Student: The target is the UPF0102 protein PaecuDRAFT_0552 from Paenibacillus, or possibly one domain of it: MIKSNRIETGKIGEAAAERHLVEAGYLIRERNWRCRAGEVDIIAEQDGTMVVIEVRTRRSSSSAAFGLAAESVDFRKCQKVRMVTEIYLQTRKLSGRTVRFDVITVMLGADNTLINLTHIQNAF

The starting binder is a nanobody of 116 residues: EVQLVESGGGLVQAGGSLRLSCAASGSTSNIDMMGWYRQAPGKQRVVVASIFSDGETFYSNSVKGRFTISRDNAKNTVYLQMNSLKPEDTAVYYCWLLKSEDNDYWGQGTQVTVSS

Folding the sequences together gives this model.
């Protein structure tokens, strides 16, 4: 494959996260929803709750897997995701719904196999 | 590097008005969006209003019809006119901006207190 870079890694991670959500009974509403303020990776629904998911994908061989700011909540990223979410809800006339913000971390091996997936509910 | 300086906060009685200003200085090229968040005691910081460089605006439902955001692109300054203030508008108000390359910056906040 001629695209074995960060774009491909992110797509693989998002696909793994989506499969996890579907298998856990979530309804997927949006993938990579974007407005001028930014982008949200996955928007799903669980029991009437809107669940906004940030997907973070890592490779087990990278130094980023060991000393990550991504394991701590990045305040600036979280506020951007919250703004994009508010815009989405108004656009879809879903204001007033309960909203939850989750993180799914995906660890891939060098051959893009899934090593581990962690779903952290109410992560931010 | 961008610095944001808010002004205009204070104490006001319910039904009153305040006007917040936020001036950006430093590396101010390519500012795409400016806006305001607020954080009430014990609550999470939430969006109030935003405005893009072309004048397009967004308001949270809690402030629609009462607050008006505007910007002066030549001065890199954003304004928030807050009318018909309610005690629930009491919060620290933070100026925020987004540059085209997905870099964002925050002010230190200005207190708005609305007494009944």

What does the site look like?

Tutor: Its helical part includes the target's Phe75, Arg76, Gln79, Lys80, Met83, Ile87 and Gln90, while Arg34, Arg36 and Ala37 lie in a strand and loop. Numbering is sequential along each chain, with no antibody scheme. All structures and binding effects here come from computation, not measurement. Each step is compared with the reference, the best design so far. That is initially the starting nanobody, which has no reliable placement on the target.

Student: What does Phe52→His + Glu56→Arg do in the binder's CDR2?

Tutor: The pair is predicted to be deleterious. It makes a ring more polar and reverses a charge, but neither design docks convincingly, so no contact explains the result.

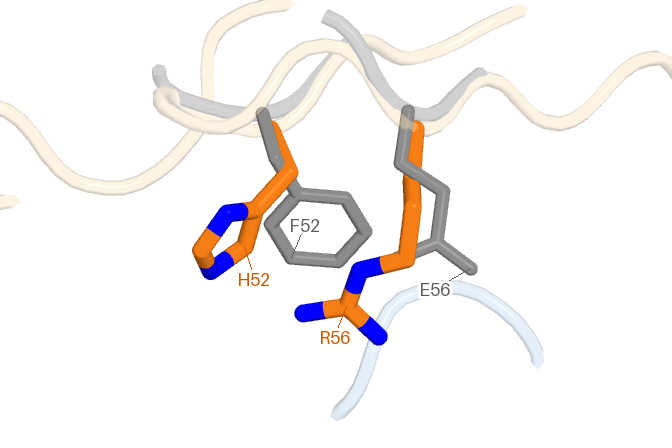
Phe52→His + Glu56→Arg with the old binder laid onto the new pose, old side chains gray and new ones orange; target residues, blue in these close-ups, are too distant to appear here. Only one of the repeated predictions is pictured each time, with dashes for its possible hydrogen bonds; only those that persist from model to model count as bonds in the text.

Student: And Phe52→Glu by itself?

Tutor: That swap is predicted to be deleterious too. The pose stays uncertain, though the result suggests that an acid is a poor substitute for this hydrophobic ring.

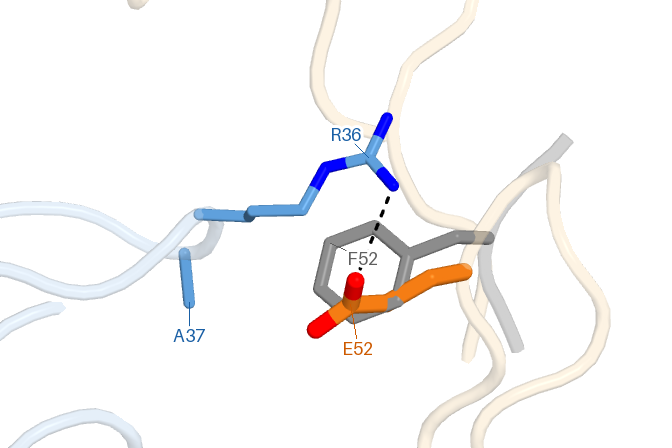
Phe52→Glu with the target's Arg36 and Ala37.

Student: How about Asp54→Gly + Asp104→Tyr?

Tutor: The prediction is deleterious. CDR2 and CDR3 each lose an acid, which could matter against a site so rich in arginine, but there is no trustworthy pose to check that against.

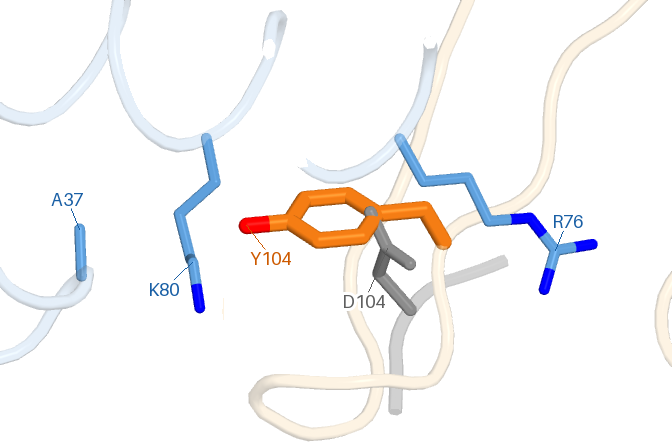
Asp104→Tyr with the target's Ala37, Arg76 and Lys80.

Student: What happens with Phe52→Leu + Asp104→Val?

Tutor: Together they are predicted to be deleterious. Both positions become aliphatic, giving up a ring and a charge. The binder remains unplaced, and the two effects cannot be separated.

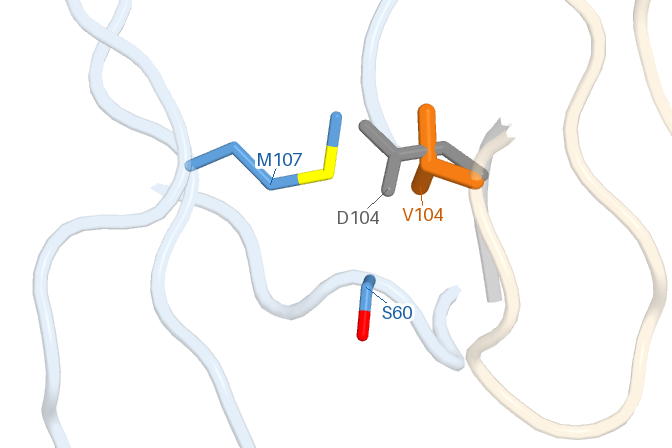
Asp104→Val with the target's Ser60 and Met107, the old binder laid onto the new pose.

Student: And Asp32→Tyr + Asp102→Gly?

Tutor: Removing these acids from CDR1 and CDR3 is predicted to be deleterious. Less negative charge may suit this basic site poorly, although no dependable contacts are available before or after.

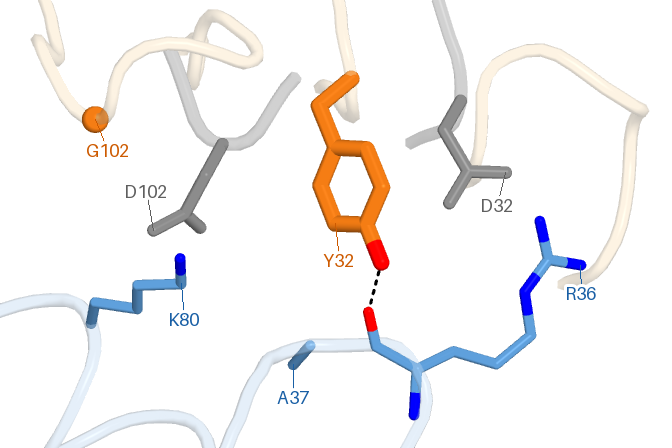
Asp32→Tyr + Asp102→Gly with the target's Arg36, Ala37 and Lys80.

Student: What of Phe52→Val + Tyr59→Glu?

Tutor: This step comes out as deleterious in the prediction. CDR2 loses two aromatic rings at once, and with the docking still unresolved, neither swap can be singled out.

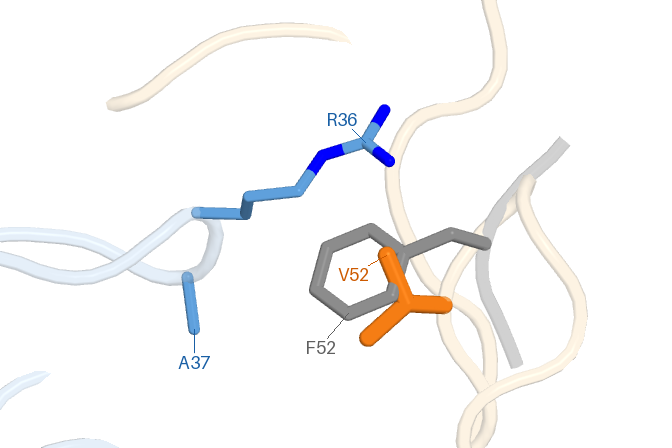
Phe52→Val with the target's Arg36 and Ala37.

Student: How does Ser100→Asp fare in CDR3?

Tutor: It is predicted to be deleterious. No credible pose shows why, but it cautions against assuming that an extra acid helps wherever it goes.

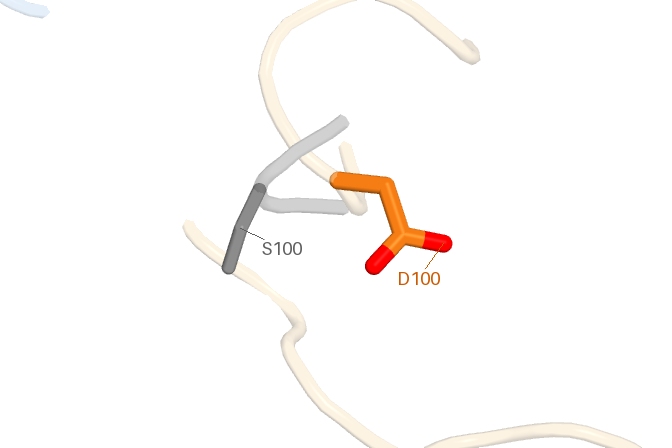
Ser100→Asp, with no target residue near enough to be drawn.

Student: And Met33→Lys + Asp104→Leu?

Tutor: A deleterious effect is predicted. CDR1 gains a positive charge and CDR3 loses a negative one, plausibly a poor match for a basic surface. Once again there is no settled interface to inspect.

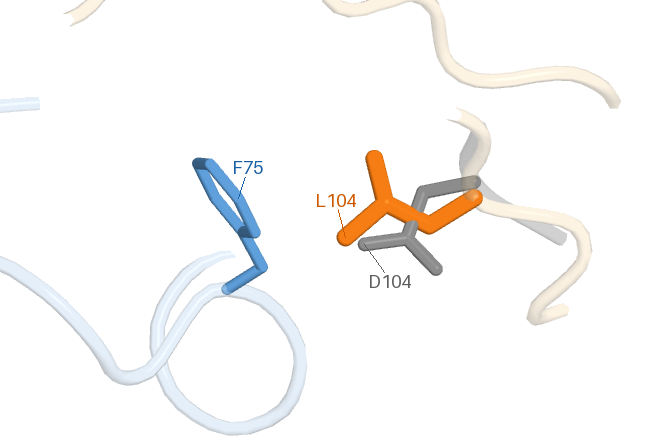
Asp104→Leu with the target's Phe75, the old binder laid onto the new pose.

Student: What about Asp32→Ser + Ser53→Phe?

Tutor: These are predicted to be deleterious, so the starting design remains the reference. An acid leaves CDR1 and a bulky ring enters CDR2, but the placement is too uncertain to reveal a cause.

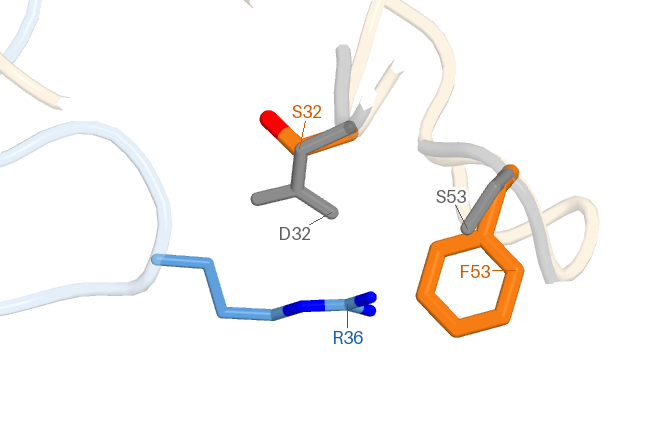
Asp32→Ser + Ser53→Phe with the target's Arg36.

Student: What does Tyr59→Trp do?

Tutor: It is predicted to be strongly beneficial, and becomes the reference. The nanobody now has a credible pose, in which the backbone of Trp59 in CDR2 forms a hydrogen bond with the target's Gln90. Tyrosine has the same backbone, so that bond alone does not explain the gain. The larger ring may influence how this stretch of the binder sits against the helix.

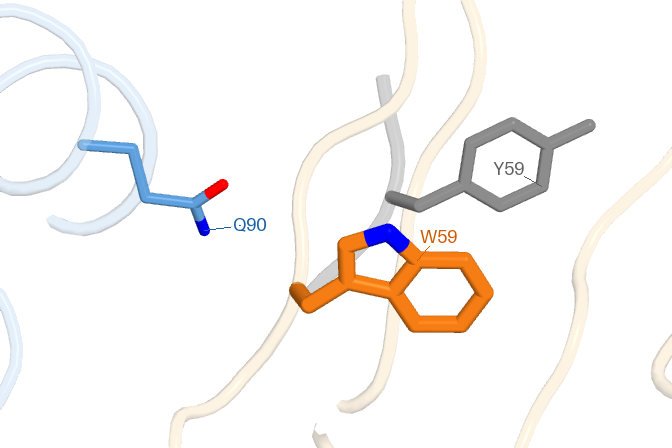
Tyr59→Trp with the target's Gln90.

Student: With Trp59 in place, what about Asp104→Gly?

Tutor: That is predicted to be severely deleterious. In the reference, the backbone of Asp104 hydrogen-bonds to the target's Arg76; with glycine, the whole pose becomes unreliable. Glycine could still make a backbone bond, so I infer that the side chain matters, perhaps by attracting the arginine or steadying CDR3. The earlier steps that put tyrosine, valine or leucine here agree with that, though each included another swap.

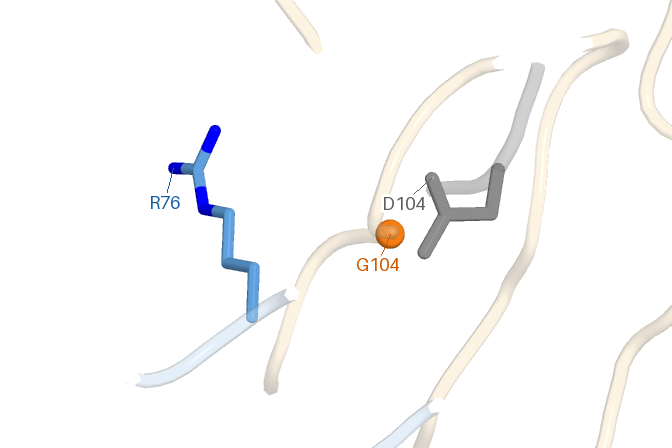
Asp104→Gly with the target's Arg76.

Student: And Phe58→Leu in CDR2?

Tutor: The predicted effect is strongly deleterious. Phe58 rests against the target's Ile87 and Gln90, and with leucine the binder loses its defined placement. Leucine is hydrophobic too, so the position probably needs the reach and flat face of a ring.

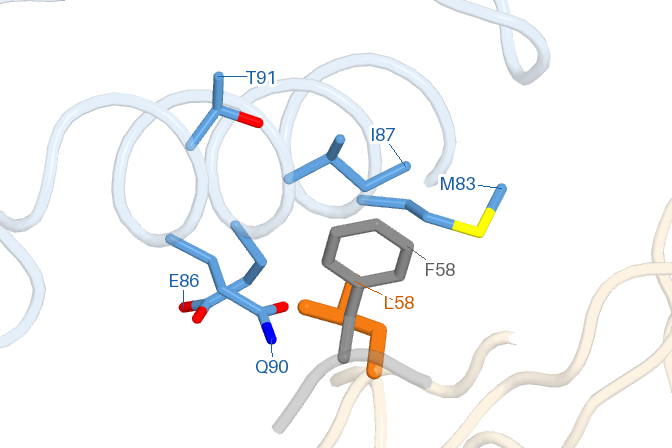
Phe58→Leu with the target's Met83, Glu86, Ile87, Gln90 and Thr91.

Student: What about Phe58→Tyr?

Tutor: This one is predicted to be beneficial and joins Trp59 in the reference. Tyr58 lies against the same target residues, Ile87 and Gln90, preserving the aromatic packing. Its hydroxyl may suit the partly polar surroundings, but no new hydrogen bond appears to account for the improvement.

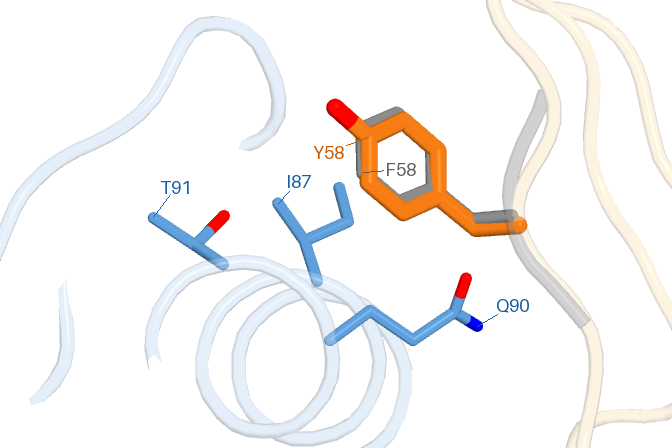
Phe58→Tyr with the target's Ile87, Gln90 and Thr91.

Student: How does Trp59→Phe + Leu98→Met turn out?

Tutor: The combination is predicted to be beneficial, and both swaps carry forward. Phe59 keeps the backbone hydrogen bond to the target's Gln90, and the binder's Thr57 gains one to the same residue. In CDR3, Met98 touches the target's Ala37 just as leucine did. CDR2 may sit more snugly, or the flexible methionine may fit better, but neither swap can take the credit alone. The pose evidently does not require tryptophan at 59 in this design.

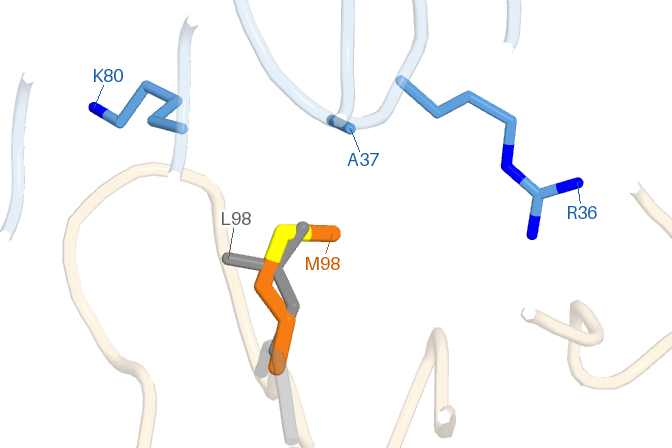
Leu98→Met with the target's Arg36, Ala37 and Lys80.

Student: And Tyr58→Leu + Phe59→Ile?

Tutor: Those are predicted to be highly deleterious. The reference has Tyr58 against the target's Ile87 and Gln90, and the Phe59 backbone bonded to Gln90, whereas the variant has no reliable pose. Leucine at 58 was already costly alone and may be enough to explain this, so we learn little about isoleucine at 59.

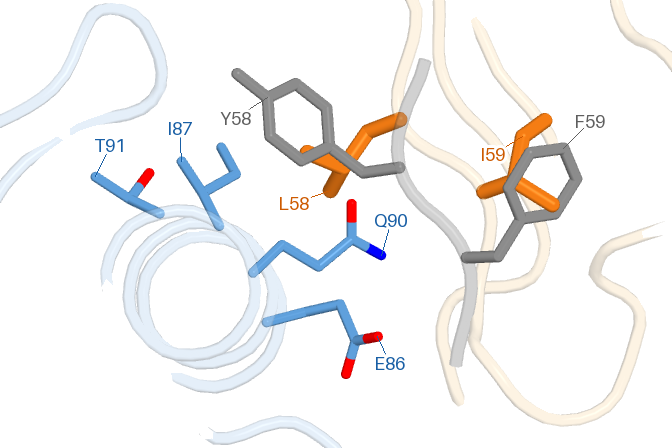
Tyr58→Leu + Phe59→Ile with the target's Glu86, Ile87, Gln90 and Thr91.

Student: What comes of Phe52→Trp + Tyr58→Gly?

Tutor: A large deleterious effect is predicted. In the reference, Phe52 lies against the target's Arg36 and Ile87, while Tyr58 covers Ile87 and Gln90. After the swaps, the binder no longer docks convincingly. Stripping away the ring at 58 is a likely cause, given the leucine result. Tryptophan might also crowd position 52, but this step cannot establish that.

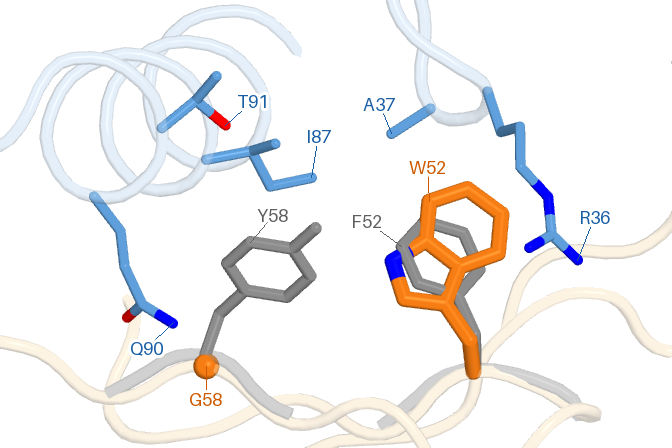
Phe52→Trp + Tyr58→Gly with the target's Arg36, Ala37, Ile87, Gln90 and Thr91, the variant laid onto the earlier design's pose.

Student: And Met33→Leu + Ser53→Asp?

Tutor: They are predicted to be beneficial, and both enter the reference. In CDR2, Ser53 only grazed the target's Arg36, whereas Asp53 forms a salt bridge with it. In CDR1, Leu33 keeps methionine's contact with the target's Met83 but gives up the one with Ile87. The new charge pair is an appealing explanation, although the two swaps are not assessed separately.

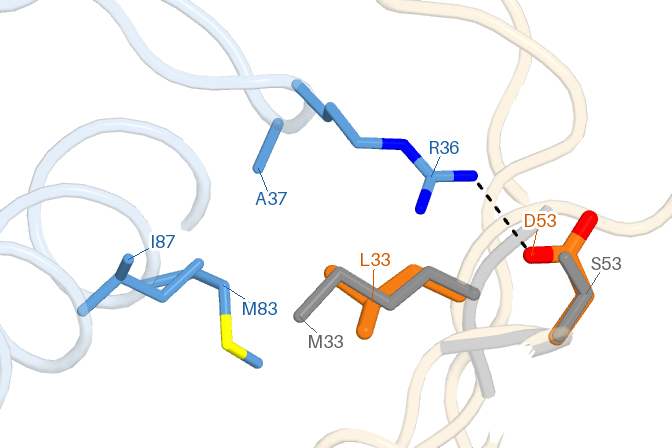
Met33→Leu + Ser53→Asp with the target's Arg36, Ala37, Met83 and Ile87.

Student: Which design comes out best overall?

Tutor: The one carrying Met33→Leu + Ser53→Asp + Phe58→Tyr + Tyr59→Phe + Leu98→Met. It is predicted to be far better than the start, and its interface is modelled with confidence. Its sequence is: EVQLVESGGGLVQAGGSLRLSCAASGSTSNIDLMGWYRQAPGKQRVVVASIFDDGETYFSNSVKGRFTISRDNAKNTVYLQMNSLKPEDTAVYYCWLMKSEDNDYWGQGTQVTVSS

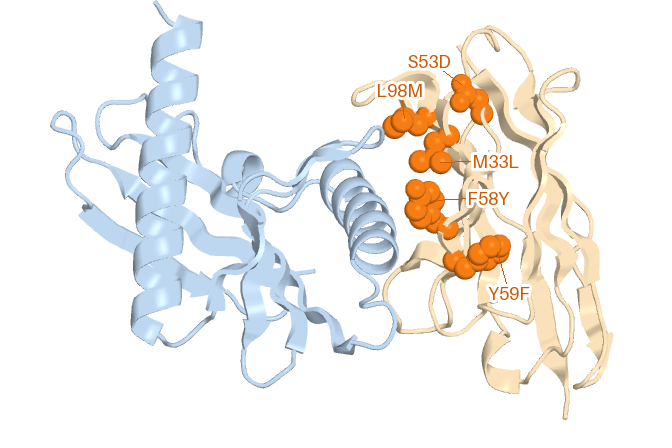
The whole final complex, with the target pale blue, the binder pale orange and the side chains that differ from the start as orange spheres.

Student: So what does this target want from a binder?

Tutor: The predictions favor hydrophobic cover for the helical surface, with acids placed at the arginines. The target's Met83 is surrounded by the binder's Leu33, Tyr37, Val47, Ser50 and Trp96, and its Phe75 meets the binder's Arg45 and Trp106. Much of that is framework, whose role is inferred from the pose alone. The binder's Phe52 and Tyr58 cover the target's Ile87, and the evidence for a ring is clearest at 58, where tyrosine is preferred. At 59, the backbone bonds to the target's Gln90 with either tryptophan or phenylalanine. The binder's Met98 supplies a nonpolar contact with the target's Ala37.

As for charge, the binder's Asp32, Asp53 and Asp54 all form salt bridges with the target's Arg36. Its Glu101 pairs with the target's Arg34, and its Asp104 holds the target's Arg76 through both a salt bridge and a backbone hydrogen bond.

The predictions argue most strongly against losing the ring at 58 or the aspartate at 104. More tentatively, they discourage replacing Phe52 or removing the acids that face Arg36. They favor negative charge where it has a partner, and give no support to adding it indiscriminately.